Student: The target is a DUF4314 domain-containing protein from Schlesneria.

Target sequence: MARKKASGGLEGKRIRVRDGVTSPEFADVSFGGWTGVVTEVTGKPPSLKLVIEWDGETLGKMPRDYVTRCESQQLFYQMACLNEADVELLG

Starting binder: QSVKEQLERLERRLNAVIAAFRKLARRRPGDPRVIEGLRRAQILLDLVEYYAEHDPDPEKLAEYTAKRRELQAAARALAAQ

This is the structural model for those sequences.
């Protein structure tokens, strides 16, 4: 099944999170400027969601408190699910 | 925060779990534990989306939160193998 490829081919694309975007889990954690790769596109137009796997640069700068909070709540810190509008493609 | 908002956060968490199982499926094609985990995660996401949109029910929120945690633990255990 070609799972949800209606997004204009965003799967596999590198992205940067737009300034002002915060974690859906922890509103005090800024994701602005984080980079990664879209691994999944889901949802329905016009409200598509992207699962992003953070790259090594982002993992290296990731606040330690964010990682600890994710682990304590059994959440993946290596990935996040954001709205399509929250990111921009890196060329 | 409302039950609806909590179900919407659960949707986001489930999308991450599904992505984790799909990554495992690429590494272990045909593994029945991965196939079953992905199937269960997708069914659970459909249910969570339904209740978030049509009937935010705190009993369903609690039930589905527990199931998401089980699926995430299963994905982590399989990834460690």
């Amino acid at each position: 099944m070609a799972r949800k490829k209606a997004s204009g081919g965003l799967e596999g694309k590198r992205i940067r999170v737009r300034d002002g975007v915060t974690s859906p889990e922890f509103a005090d954690v800024s994701f602005g400027g984080w980079t990664g790769v879209v691994t999944e596109v889901t949802g329905k137009p016009p409200s598509l969601k992207l699962v992003i796997e953070w790259d090594g640069e982002t993992l290296g700068k990731m606040p330690r408190d964010y990682v600890t909070r994710c682990e304590s709540q059994q959440l993946f810190y290596q990935m996040a699910c954001l709205n399509e509008a929250d990111v921009e493609l890196l060329g | 925060q409302s039950v609806k908002e909590q179900l919407e956060r659960l949707e986001r968490r489930l999308n991450a779990v599904i992505a984790a199982f799909r990554k495992l499926a690429r590494r272990r094609p045909g593994d029945p534990r991965v196939i079953e985990g992905l199937r269960r995660a997708q069914i659970l996401l459909d249910l969570v989306e339904y209740y978030a949109e049509h009937d935010p029910d705190p009993e369903k929120l609690a039930e589905y939160t527990a199931k998401r945690r089980e699926l995430q633990a299963a994905a982590r255990a399989l990834a460690a193998q």

Tutor: Every structure and outcome here is a computed prediction, with no laboratory measurement behind it.

Student: What happens with R22M, in the binder's first helix?

Tutor: Predicted binding is much weaker, and the change is dropped. Binder Arg22 lies against Glu40, on a target strand, and forms a salt bridge with it. Methionine is long but uncharged, so losing that pairing is a likely cause, though this candidate has no reliable pose to inspect.

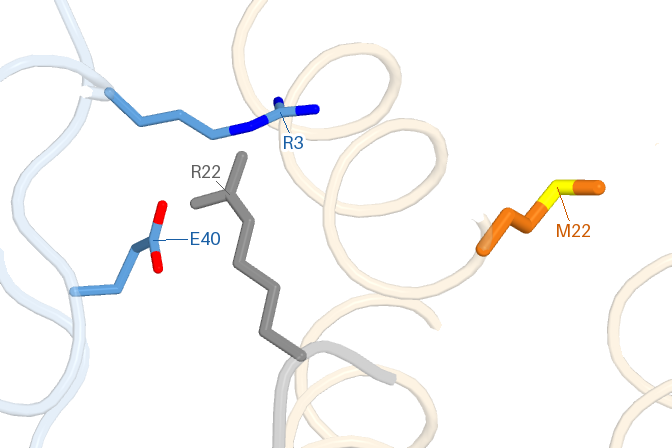
R22M is overlaid on the earlier pose near target Arg3 and Glu40, with the old side chain gray, the new one orange and target residues blue. Only one of the repeated predictions is pictured each time, with dashes for its possible hydrogen bonds; the text follows the consensus of the predictions, so the two can differ.

Student: How about N15I, on the same helix?

Tutor: It scores about level with the starting design, so Asn15 stays. The asparagine touches target Thr42 and Cys81, and isoleucine keeps those contacts while reaching Lys49. Small gains appear elsewhere, but binder Arg12 loses its hydrogen bonds to target Asn83 and the Cys81 backbone. The gains and losses may cancel.

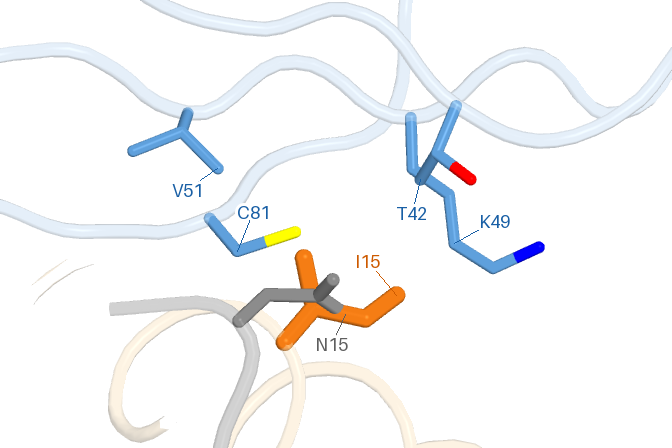
N15I is shown with target Thr42, Lys49, Val51 and Cys81.

Student: What does R76E do, in the third helix?

Tutor: It is predicted to bind more tightly and becomes the best design so far. Binder residue 76 rests against the target's Phe76 as either arginine or glutamate, so the contacts don't explain the gain. Reversing the charge might suit the wider electrostatic surroundings, but that is a guess.

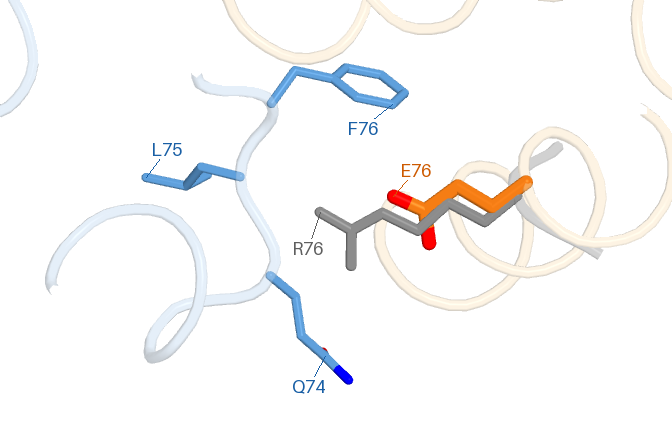
R76E appears beside target Gln74, Leu75 and Phe76.

Student: With Glu76 in place, what about R22Y?

Tutor: That scores far below the best design so far, and no dependable pose emerges. Tyrosine can donate a hydrogen bond, but it cannot reproduce arginine's salt bridge to target Glu40. Methionine also lacks the charge, which suggests that this spot needs a positive side chain.

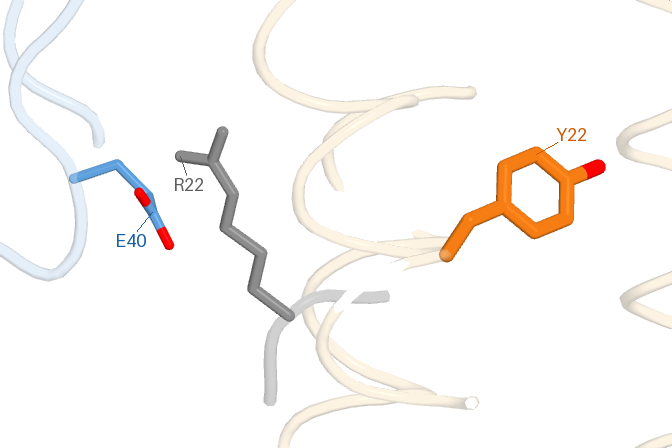
R22Y is laid onto the earlier pose next to target Glu40.

Student: And A19R, back along the first helix?

Tutor: The change is predicted to be very harmful, so alanine stays. Binder Ala19 sits against Val51 on a target strand. The arginine version cannot be placed with confidence, but a long, charged side chain probably has too little room where a methyl group meets that hydrophobic surface.

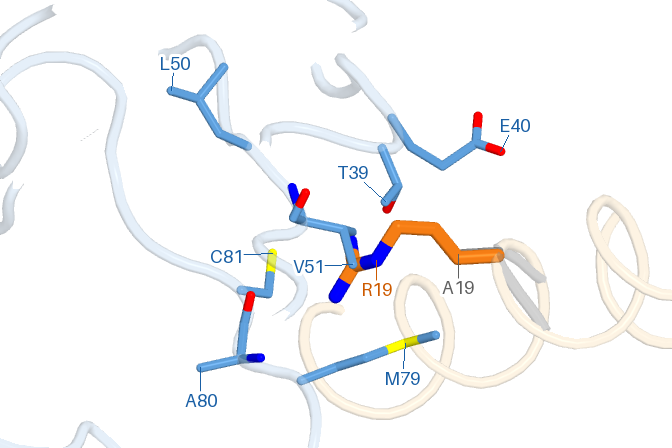
A19R is superimposed on the earlier pose among target Thr39, Glu40, Val51, Met79 and Cys81.

Student: How does A16V fare?

Tutor: Predicted binding is much stronger, and this is now the best design so far. In the first helix, binder Ala16 touches only target Phe76, whereas valine also reaches Met79, Ala80 and Cys81. Its extra methyl groups seem to fill a hydrophobic hollow that alanine leaves partly empty. Binder Arg9 also shifts its hydrogen bond from the backbone of target Pro24 to that of Glu25.

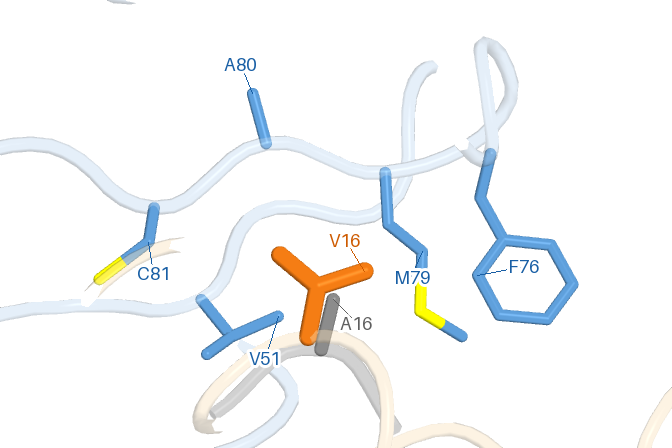
A16V is shown with target Val51, Phe76, Met79, Ala80 and Cys81.

Student: Starting from Val16 and Glu76, what does R69K do?

Tutor: It is predicted to be harmless but brings no gain, so it isn't kept. Binder residue 69, in the third helix, leans on target Gln74 either way, although binder Arg9 loses some packing against target Glu25. Lysine preserves the charge and the long carbon chain, so a similar result makes sense.

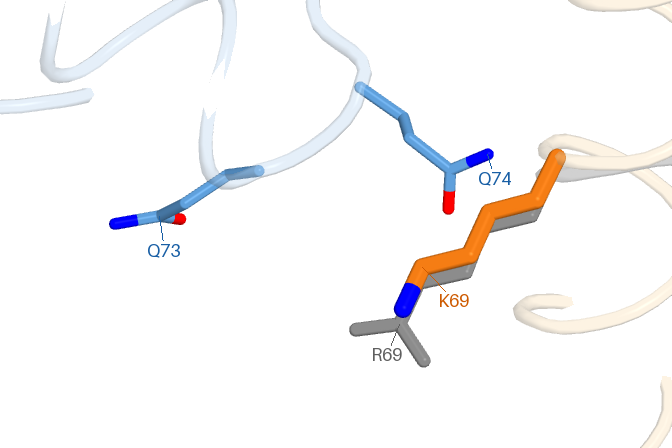
R69K sits beside target Gln73 and Gln74.

Student: What about K23E?

Tutor: This candidate is predicted to bind more weakly and is set aside. Binder Lys23, in the first helix, forms a salt bridge with Glu53 on a target strand. Glutamate puts a negative charge beside that acid, presumably turning attraction into repulsion. Binder Val16 also loses touch with target Cys81.

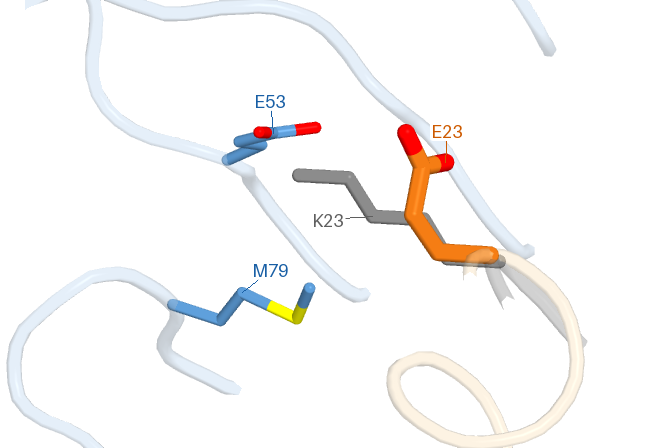
K23E is drawn with target Glu53 and Met79.

Student: What comes of V16F?

Tutor: It is computed to be strongly unfavorable, and valine remains. Binder Val16 nestles among target Phe76, Met79, Ala80 and Cys81, while the phenylalanine candidate has no trustworthy pose. Taken with alanine, this suggests a hollow of limited size, which valine fills and an aromatic ring overfills.

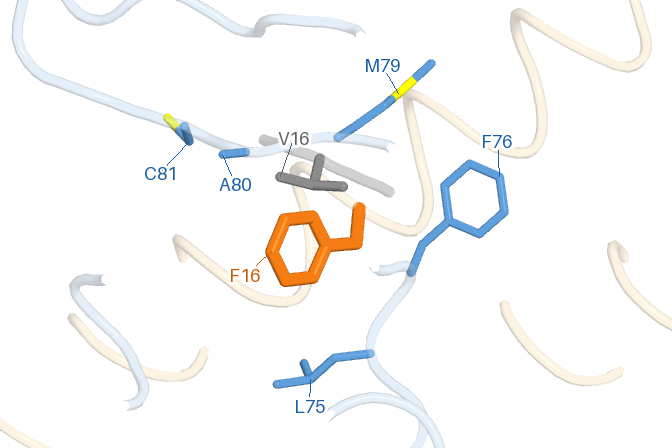
V16F is shown amid target Leu75, Phe76, Met79, Ala80 and Cys81.

Student: And A19I?

Tutor: It scores far below the best design so far. Binder Ala19 now touches target Val51 and Met79, and isoleucine keeps both while adding Glu40. However, binder Val16 loses target Cys81, and binder Arg9 loses its hydrogen bond to the target's Glu25 backbone. The extra bulk may nudge the helix out of place. Arginine points the same way, so position 19 seems to need a small residue.

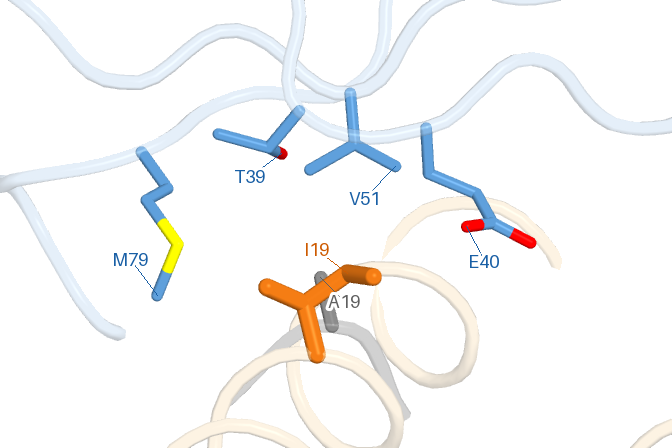
A19I appears with target Thr39, Glu40, Val51 and Met79.

Student: How does R13L turn out?

Tutor: Predicted binding is weaker, so Arg13 is retained. This first-helix arginine lies against Leu75 and Glu25, both in target loops, and forms a salt bridge with Glu25. Leucine keeps only the Leu75 contact, and binder Arg9 loses its backbone hydrogen bond too. Arginine seems to suit this mixed site by offering both a carbon chain and a charged tip.

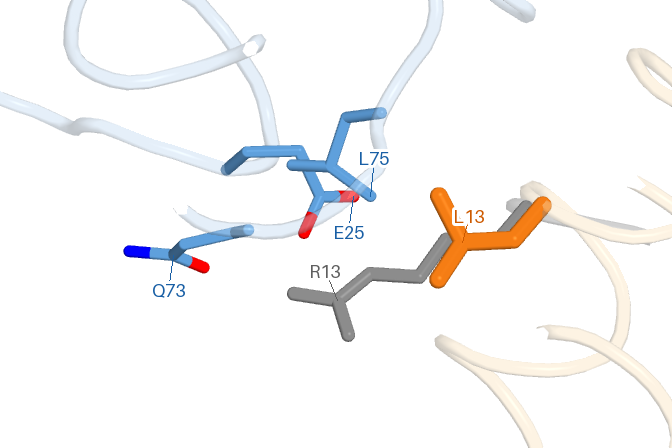
R13L is shown near target Glu25, Gln73 and Leu75.

Student: What about A73L, in the third helix?

Tutor: The change is computed to be neutral and isn't carried forward. Binder Ala73 only grazes target Gln74, and leucine does no more. A larger hydrophobic side chain apparently has little to bury itself against at this edge of the interface.

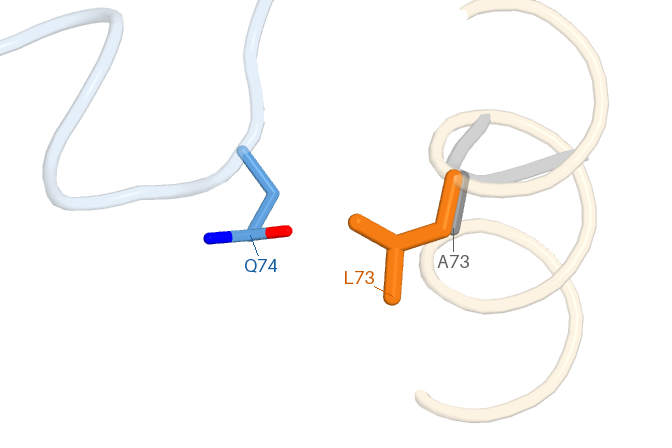
A73L is drawn next to target Gln74.

Student: What is the effect of R9E?

Tutor: It is predicted to bind far more weakly, and arginine stays. Early in the first helix, binder Arg9 lies against target Glu25, forming a salt bridge with its side chain and a hydrogen bond with its backbone. Glutamate loses all of this and brings a like charge close, so lost attraction and added repulsion probably both contribute.

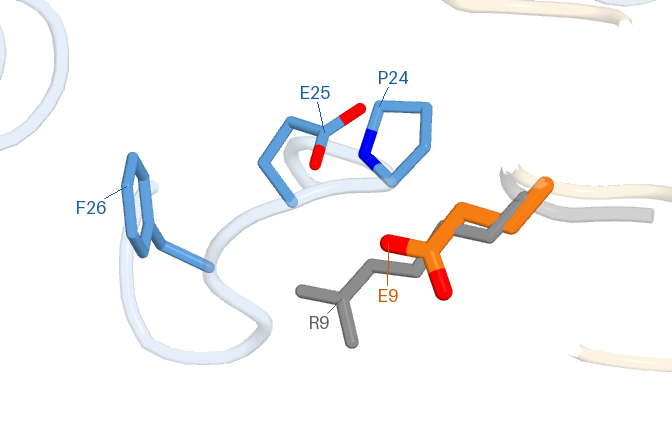
R9E is shown with target Pro24, Glu25 and Phe26.

Student: And R68L?

Tutor: Predicted binding is much weaker here, so the change is discarded. From the third helix, binder Arg68 donates hydrogen bonds to the backbone of target Gln73 and Gln74. Leucine has no side-chain donor and makes no lasting contact, and binder Gln72 also comes away from target Leu75. The arginine appears to anchor this helix to the target.

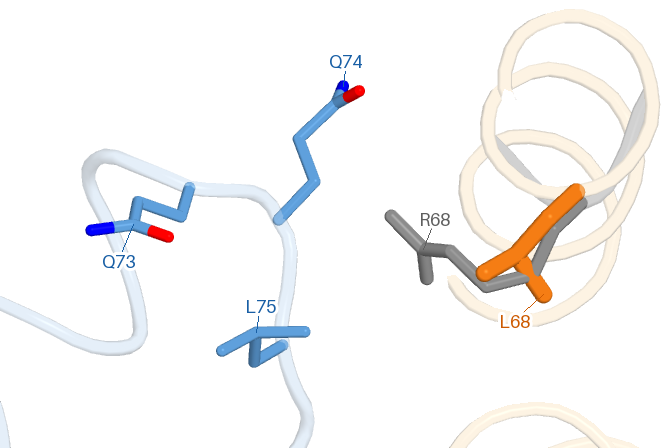
R68L appears beside target Gln73, Gln74 and Leu75.

Student: How about R26K?

Tutor: It scores about the same as the best design so far, which stays as it is. Binder Arg26, late in the first helix, sits near the like charge of target Lys4, while lysine has no consistent target contact. Neither makes an attractive contact, so this position probably contributes little.

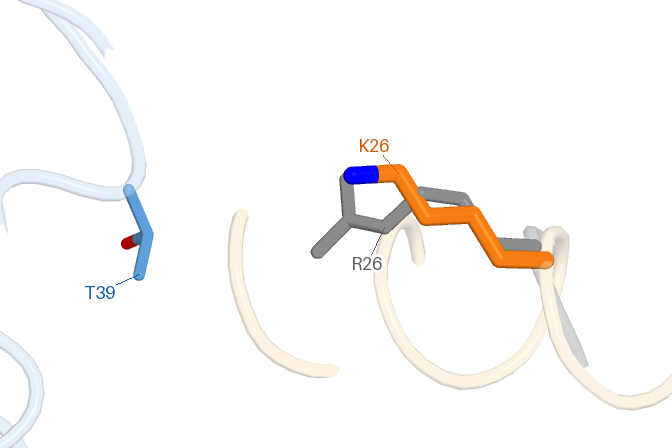
R26K is shown near target Thr39.

Student: What does K23A do?

Tutor: It is predicted to be harmful, so lysine stays. Alanine gives up the salt bridge to target Glu53 and makes no stable contact in its place. Unlike glutamate, it adds no repulsion, yet the prediction still worsens. That suggests the salt bridge is valuable in itself.

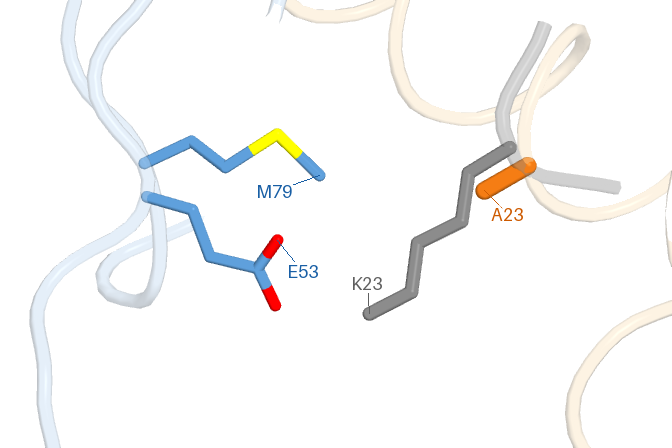
K23A is drawn with target Glu53 and Met79.

Student: What happens with R13H?

Tutor: The candidate scores below the best design so far. Histidine still touches target Glu25 and Leu75, but an ordinary hydrogen bond to Glu25 replaces arginine's salt bridge. Binder Arg9 also loses its salt bridge and backbone hydrogen bond to that residue. Histidine is mostly uncharged at neutral pH, so, like leucine, it hints that a positive charge here helps hold the Glu25 loop.

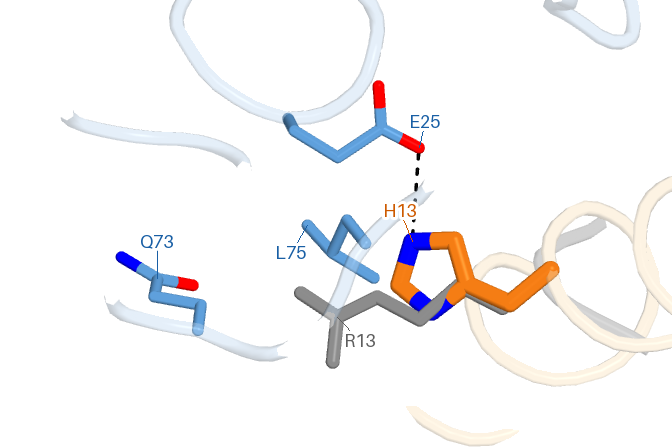
R13H is shown with target Glu25, Gln73 and Leu75.

Student: And R69Y?

Tutor: Predicted binding is essentially unchanged, and Arg69 remains. Tyrosine rests on target Gln74 as arginine does, and binder Arg9 again loses some packing on target Glu25. Since arginine, lysine and tyrosine perform alike, this contact seems to need no particular charge.

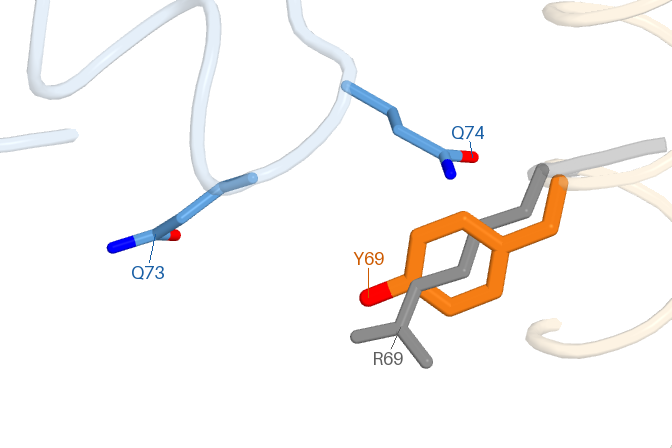
R69Y sits beside target Gln73 and Gln74.

Student: What about Q72Y?

Tutor: It is predicted to bind more tightly, and the change is kept. Binder Gln72, in the third helix, lies along target Gln74, Leu75 and Phe76 and makes a hydrogen bond to the Gln74 backbone. Tyrosine touches the same residues without that bond, and binder Arg9 loses its packing on target Glu25. The broad ring may cover the hydrophobic Leu75 and Phe76 well enough to outweigh those losses.

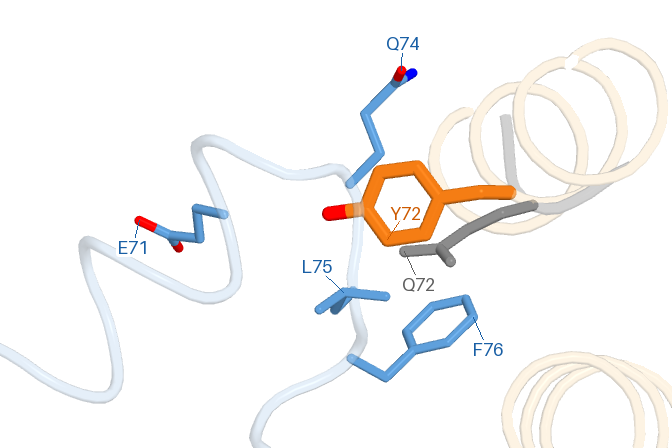
Q72Y is shown with target Glu71, Gln74, Leu75 and Phe76.

Student: Which design is best overall?

Tutor: The one carrying A16V/Q72Y/R76E. It scores far above the starting design, and its interface is predicted with confidence.

Final binder: QSVKEQLERLERRLNVVIAAFRKLARRRPGDPRVIEGLRRAQILLDLVEYYAEHDPDPEKLAEYTAKRRELYAAAEALAAQ

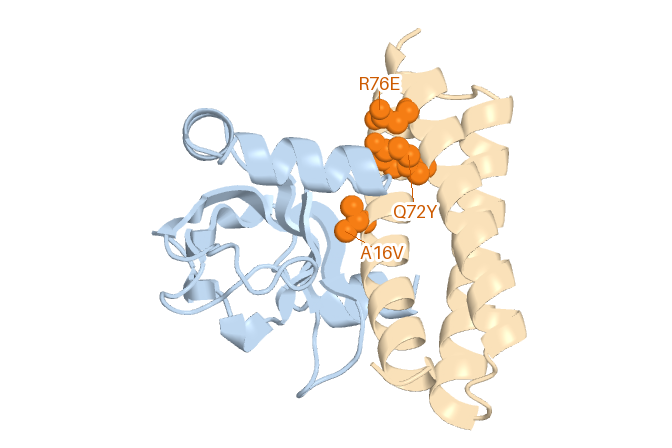
The final complex has the target in pale blue, the binder in pale orange and the side chains that differ from the start as orange spheres.

Student: So what does this target want from a binder?

Tutor: The predictions favor a closely fitted hydrophobic center flanked by positive charges. On the binder's first helix, Val16 fills the space by target Phe76, Met79, Ala80 and Cys81, while Ala19 stays small against target Val51 and Met79. On either side, binder Arg9 and Arg13 pair with target Glu25, binder Arg22 with target Glu40, and binder Lys23 with target Glu53.

On the third helix, they favor Arg68 as a hydrogen-bond donor to the backbone of target Gln73 and Gln74, and an aromatic Tyr72 over target Leu75 and Phe76. Glutamate is preferred to arginine at binder position 76, for reasons that remain unclear. Binder positions 15, 26, 69 and 73 tolerate the changes tried, without benefit.

The predictions argue against removing or reversing the charges that face the target's glutamates, replacing Arg68 with a hydrophobic residue, or crowding the center with a ring at binder position 16 or a bulky side chain at 19.